Client: The target is a 2Fe-2S ferredoxin-type domain-containing protein from a Cloacimonadota bacterium, possibly just one domain of it: MAKVYFSKEKVSFDVDQPISILSLALNNNIPITHRCGAELKCSSCKFRMLEGEKAFSEPSTAEIRLLKKFDYPDFIRLACQAKVDPDFEGTIEVGTIIKTHNKQRKTFK

My starting design is a 67-residue minibinder: SELEKKLEKLIKELKRLAERLEKNPDDEKIKKEAMRIADEAMKLAKAMGKEAKERVDKVLDSPGLFS

This is the structural model for those sequences.
């Protein structure tokens, strides 16, 4: 049974079925930015693969194109697309990314 | 060590680029350079160990880079 560690929240969750990082986070109330509902329409559900990159499903051609469009590093995947292999043996560590929509700064001109 | 010196330089440059992106978020050239440096820094840090990874990951959480 694979175990995913969320580095910012310092919690782990067991995975017994294939599941995306987005679904795993949402099911467990881990904050993560998301907008397009796993439709590959935007890059808002980014996360960092900190350890255990091989535990994640291979990216589709569509995901690869989107990641290349924004020149994201190799450690970035889309949480809606990256599914965890429940049989992976090893350390799986991820870093969530949160875009603060409510922090539109009121900057004085 | 030489690896530590290299990592420190990458982290310093990444912080500098993140600050520039906070001031000018639409600068595509700075974005591209920041992503290249971020990729190199994380690859080096993963080879060095857990502490190095945590140092780089903290910088990558900066508001200018992926927001």
């Amino acid at each position: 049974m694979a175990k995913v560690y969320f580095s910012k929240e310092k919690v782990s969750f067991d995975v017994d079925q294939p599941i995306s990082i987005l679904s795993l986070a949402l099911n467990n109330n881990i904050p993560i930015t998301h907008r397009c509902g796993a439709e590959l329409k935007c890059s808002s559900c980014k996360f960092r693969m900190l350890e255990g990159e091989k535990a994640f499903s291979e990216p589709s051609t569509a995901e690869i194109r989107l990641l290349k469009k924004f020149d994201y590093p190799d450690f970035i995947r889309l949480a809606c697309q990256a599914k965890v292999d429940p049989d992976f043996e090893g350390t799986i560590e991820v870093g969530t990314i949160i875009k603060t929509h409510n922090k539109q700064r009121k900057t004085f001109k | 060590s030489e690896l530590e010196k290299k990592l420190e330089k990458l982290i310093k440059e990444l912080k500098r680029l993140a600050e520039r992106l906070e001031k000018n978020p639409d600068d595509e050239k700075i974005k591209k350079e920041a992503m290249r440096i971020a990729d190199e820094a994380m690859k080096l840090a993963k080879a060095m160990g857990k502490e190095a990874k945590e140092r780089v990951d903290k910088v990558l959480d900066s508001p200018g880079l992926f927001s």

What is the site like?

Consultant: It spans strands, loops and helices of the target, mixing charged residues with hydrophobic ones such as Leu50, Pro73 and Phe75. The binder meets it with helices 2 and 3 and its tail. All structures and outcomes here are computed, not measured.

Client: Does arginine in place of the binder's Leu60 reduce affinity?

Consultant: Yes, predicted affinity falls sharply. Leu60, in helix 3, rests against the target's Arg48 and Phe75, and the mutant has no reliable pose. A positive charge beside Arg48 is probably repelled.

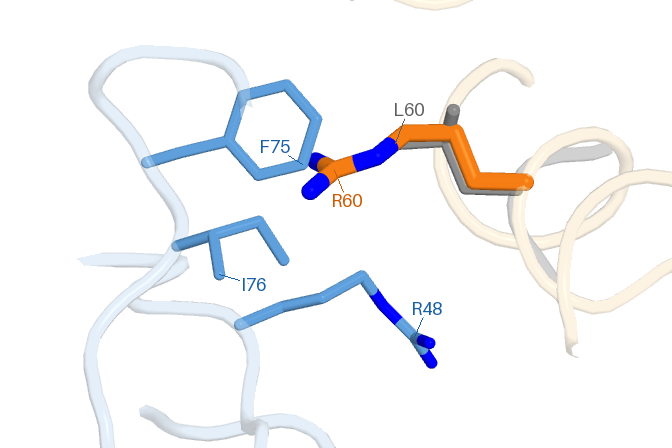
Arginine in place of Leu60, laid onto the earlier pose near Arg48, Phe75 and Ile76, with the old side chain gray, the new orange and target residues blue. In every panel, a dashed line is a polar contact in that particular model; the text goes by what most predictions agree on, which may be fewer bonds.

Client: Estimate the effect of arginine in place of Lys31.

Consultant: It likely improves binding, and this mutant becomes the incumbent, the design to beat. Lys31, in helix 2, has no lasting contact. Arginine forms a salt bridge with the target's Asp71 and hydrogen-bonds to the Phe70 backbone, plausibly because its broad guanidinium group can serve both.

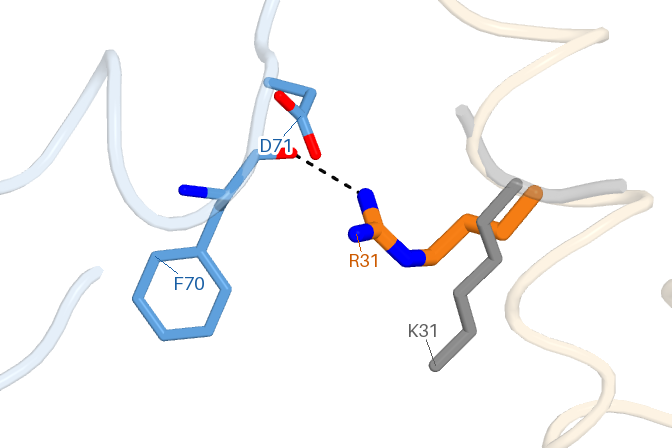
Arginine in place of Lys31, with the target's Phe70 and Asp71.

Client: Classify the mutant with arginine in place of Lys50 and asparagine in place of Ser67.

Consultant: Affinity-enhancing, by prediction, so both are kept. In helix 3, Arg50 lies against the target's Tyr5 and pairs with Glu93, where lysine had no stable partner. In the tail, Asn67 settles against the target's Lys99, which serine only grazed. Either change could be responsible.

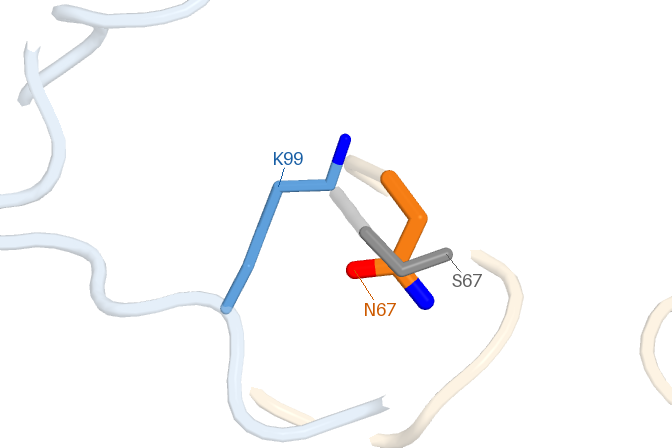
Asparagine in place of Ser67, with the target's Lys99.

Client: Do methionine in place of Arg31 and tyrosine in place of Glu54 tend to improve or spoil binding?

Consultant: They are predicted to spoil it badly. Met31 loses the target's Phe70 and Asp71. In helix 3, Tyr54 trades contacts with the target's Tyr5, Ser7 and Lys10 for a hydrogen bond to Glu93. Each change removes a salt bridge, so both may contribute.

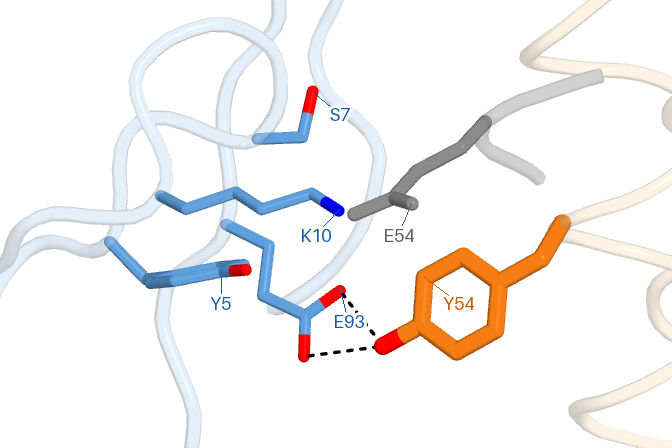
Tyrosine in place of Glu54, with the target's Tyr5, Ser7, Lys10 and Glu93.

Client: Do serine in place of Glu54 and proline in place of Leu60 lower affinity?

Consultant: Yes, predicted affinity drops steeply, and no dependable pose emerges. Serine cannot keep the salt bridge to the target's Lys10, and proline may distort helix 3 where it meets Arg48.

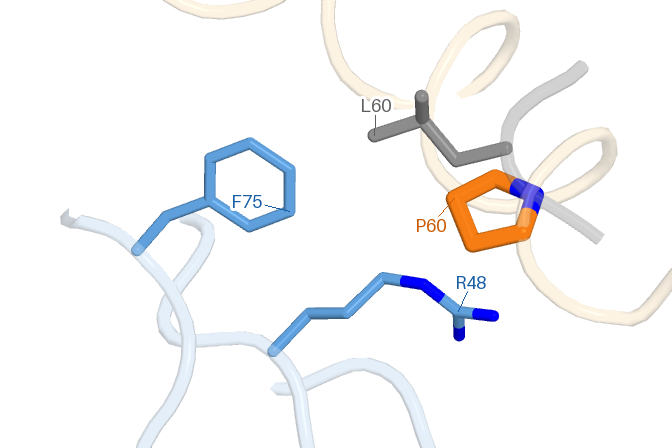
Proline in place of Leu60, with the target's Arg48 and Phe75.

Client: What is your estimate for asparagine in place of Asp57?

Consultant: It likely impairs binding. Asp57, in helix 3, forms salt bridges with the target's Lys8 and Arg48 and touches Ser7 and Leu50. Asparagine, similar in shape but uncharged, holds only a hydrogen bond to Arg48, suggesting that the charge matters.

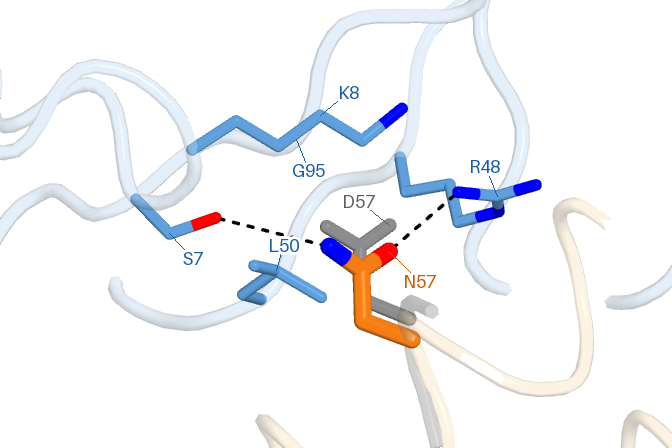
Asparagine in place of Asp57, with the target's Ser7, Lys8, Arg48 and Leu50.

Client: How would you class arginine in place of Lys46 with glutamate in place of Leu60?

Consultant: As affinity-enhancing in the predictions, making this the incumbent. Arg46, in helix 2, keeps lysine's salt bridge to the target's Glu53 and adds hydrogen bonds to the backbone of Met49 and Leu50. Glu60 gives up leucine's packing on Phe75 but pairs with Arg48. Opposite charges there fit the earlier result with Arg60, though neither change is isolated.

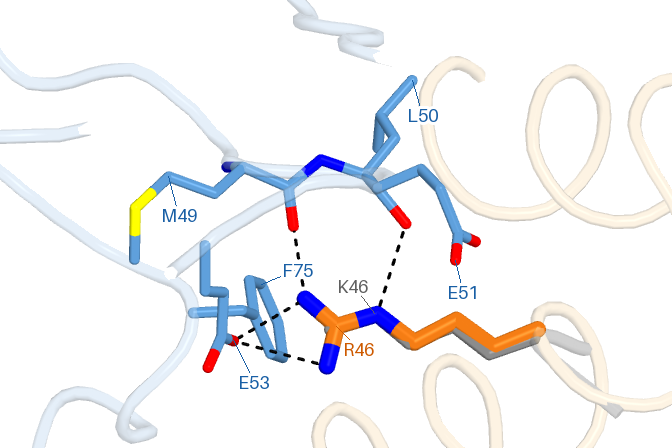
Arginine in place of Lys46, with the target's Met49, Leu50 and Glu53.

Client: Do alanine in place of Glu22 and asparagine in place of Asp57 help or harm?

Consultant: They are expected to harm binding greatly. Asn57 loses the salt bridges to the target's Lys8 and Arg48. Position 22, in helix 1, has no regular target contact either way, so the contacts cannot explain any part it plays.

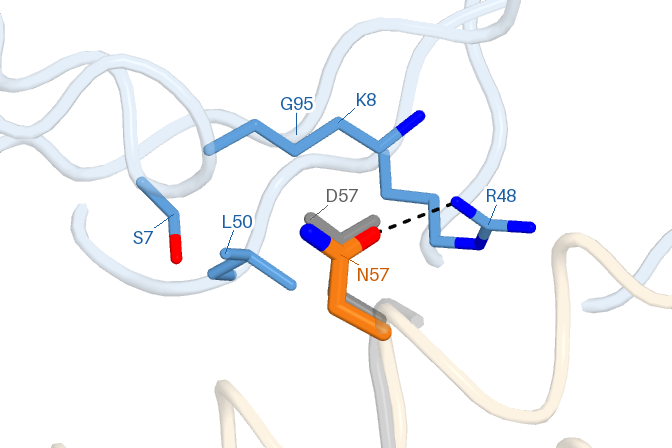
Asparagine in place of Asp57, near the target's Lys8, Arg48 and Leu50.

Client: Does arginine in place of both Glu8 and Lys53 reduce affinity?

Consultant: No, predicted affinity seems steady, and the incumbent stays. The binder's position 8, in helix 1, remains out of contact. In helix 3, Arg53 does much as lysine does, lying on the target's Leu50 and bridging Glu51 and Glu93.

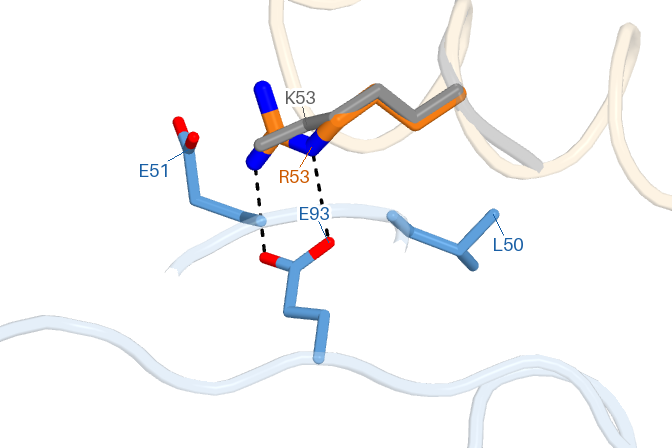
Arginine in place of Lys53, with the target's Leu50, Glu51 and Glu93.

Client: Estimate asparagine in place of Asp57 alone, on the present incumbent.

Consultant: It likely impairs binding. Hydrogen bonds to the target's Arg48 and packing on Leu50 apparently cannot make up for two lost salt bridges. The drop is smaller than with Ala22 included, hinting that Glu22 has some indirect value.

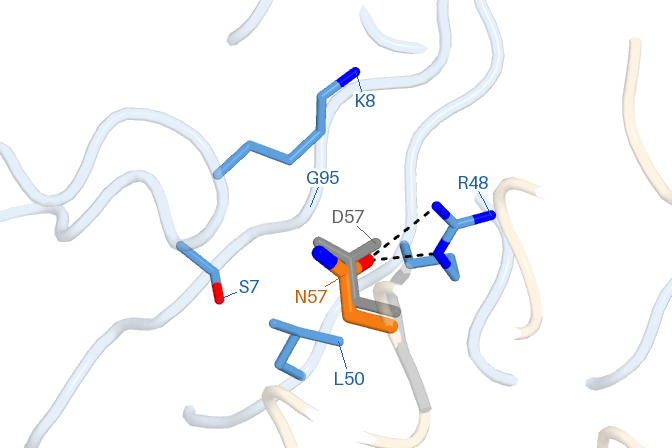
Asparagine in place of Asp57, beside the target's Ser7, Lys8 and Arg48.

Client: Classify arginine in place of Lys53 together with asparagine in place of Asp57.

Consultant: Affinity-reducing, as modelled. Arg53 keeps its acidic partners, but Asn57 loses its salt bridges, and the binder's Glu60 also loses its bridge to the target's Arg48. The outcome resembles that of Asn57 alone.

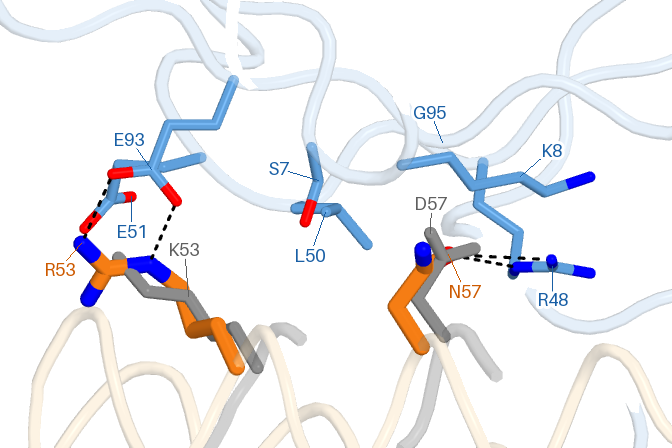
Arginine in place of Lys53 and asparagine in place of Asp57, with the target's Lys8, Arg48, Glu51 and Glu93.

Client: Do arginine in place of Lys32 and serine in place of Arg50 improve or spoil binding?

Consultant: The prediction is that they spoil it severely. Arg32, in helix 2, adds a salt bridge to lysine's contact with the target's Asp71. But short Ser50 leaves the target's Tyr5 and scarcely reaches Glu93, and the binder's Glu54 loses its hydrogen bond to Tyr5. Serine is the likelier cause, though it is not tried alone.

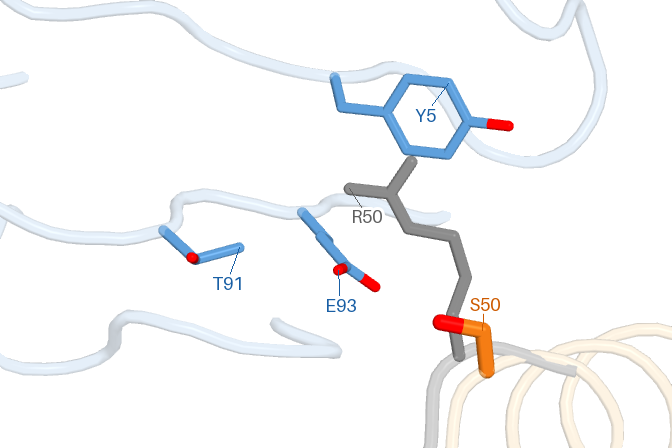
Serine in place of Arg50, with the target's Tyr5, Thr91 and Glu93.

Client: Is affinity lower with glutamate in place of Asp57 and serine in place of Asp61?

Consultant: Yes, computed affinity is far lower. Both aspartates, in helix 3, pair with the target's Lys8 and Arg48. The longer Glu57 keeps only the Arg48 bridge, and Ser61 merely hydrogen-bonds to Lys8. Leaving Lys8 without a salt bridge may be the cost.

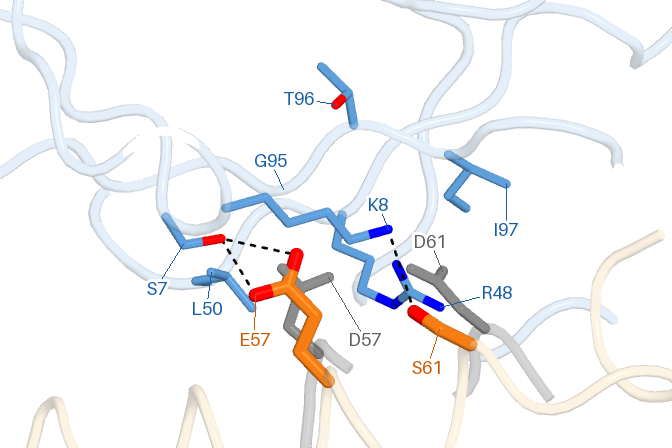
Glutamate in place of Asp57 and serine in place of Asp61, with the target's Ser7, Lys8 and Arg48.

Client: And your estimate for arginine in place of Lys53 alone?

Consultant: It likely maintains binding, so the incumbent stands. The bridges to the target's Glu51 and Glu93 persist, suggesting either long, positive side chain serves.

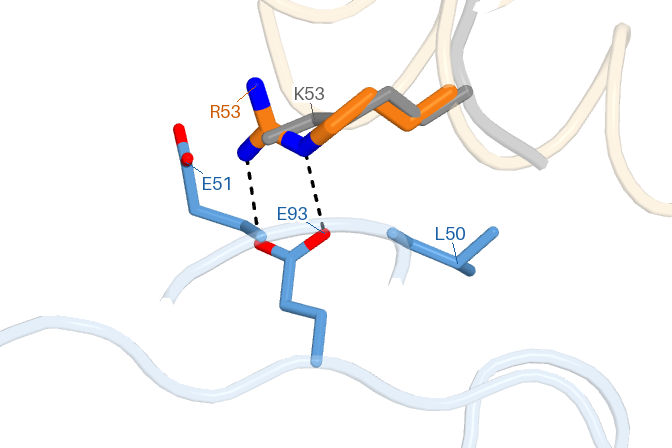
Arginine in place of Lys53, beside the target's Leu50, Glu51 and Glu93.

Client: Classify leucine in place of Glu54 with aspartate in place of Glu60.

Consultant: Strongly affinity-reducing, by prediction, with no trustworthy pose. Leucine cannot reproduce glutamate's polar bonds to the target's Tyr5 and Lys10, and the shorter aspartate may reach Arg48 poorly. Their shares cannot be separated.

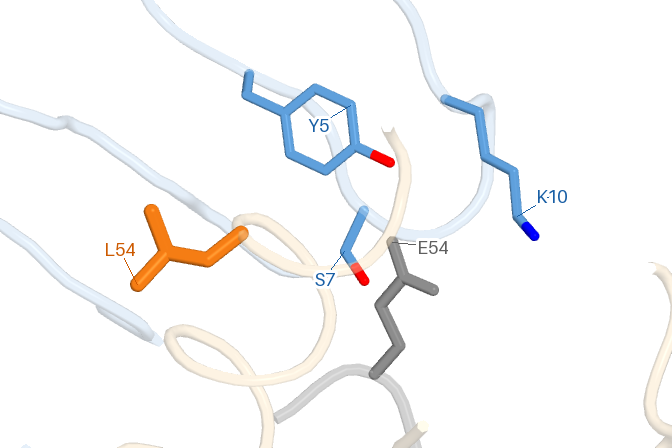
Leucine in place of Glu54, laid onto the earlier pose near the target's Tyr5, Ser7 and Lys10.

Client: Does alanine in place of Lys32 help or harm?

Consultant: Neither, the predictions suggest, and the incumbent is retained. Lysine leans on the target's Asp71, while alanine hardly brushes it. That contact looks dispensable, perhaps because the binder's Arg31 already supplies the salt bridge.

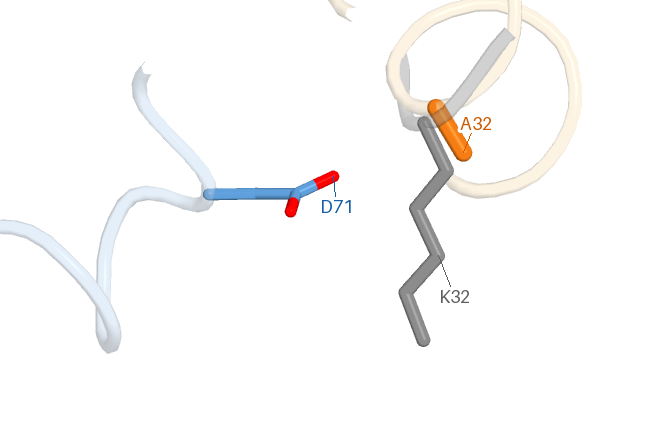
Alanine in place of Lys32, with the target's Asp71.

Client: Do glutamate in place of Arg50 and leucine in place of Phe66 reduce affinity?

Consultant: Yes, predicted affinity falls heavily, and the pose is unresolved. Glu50 would face the target's like-charged Glu93. In the tail, leucine may underfill the space Phe66 occupies against the target's Tyr72, Pro73 and Ile76. Either could be to blame.

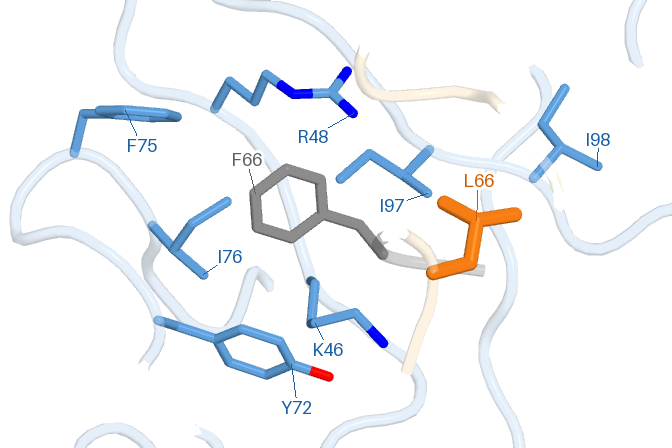
Leucine in place of Phe66, laid onto the earlier pose near the target's Tyr72, Phe75 and Ile76.

Client: Which design is best overall?

Consultant: The one carrying Arg31, Arg46, Arg50, Glu60 and Asn67. It has a confidently modelled interface and is predicted to bind far better than the start: SELEKKLEKLIKELKRLAERLEKNPDDEKIRKEAMRIADEAMKLARAMGREAKERVDKVEDSPGLFN

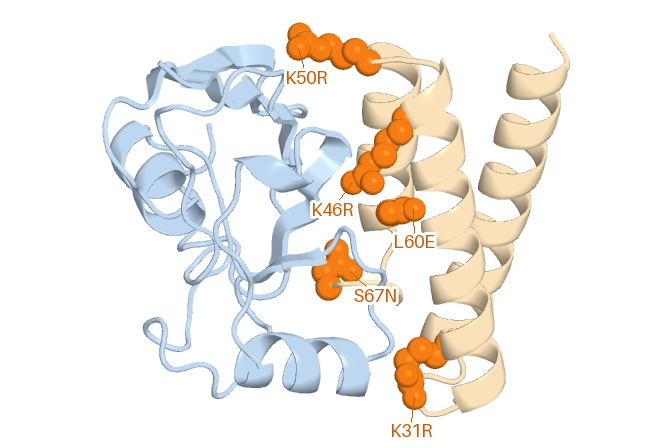
The final complex, target pale blue and binder pale orange, with side chains that differ from the start as orange spheres.

Client: What does this target want from a binder?

Consultant: The predictions favor matched charges around hydrophobic contacts. The binder's Asp57, Glu60 and Asp61 gather at the target's Lys8 and Arg48, while Glu54 meets Tyr5 and Lys10. Arginines at binder positions 31, 46 and 50 face the target's Asp71, Glu53 and Glu93 respectively. Binder position 53 takes lysine or arginine, and 32 tolerates alanine.

The binder's Met35, Met42 and Phe66 cover the target's Leu50, Tyr72, Pro73, Phe75 and Ile76, though none is varied alone. The clearest things to avoid in the binder are arginine at 60 and losing the charge at 57. Replacing Glu54 or Arg50 also looks risky, although that evidence comes from paired changes.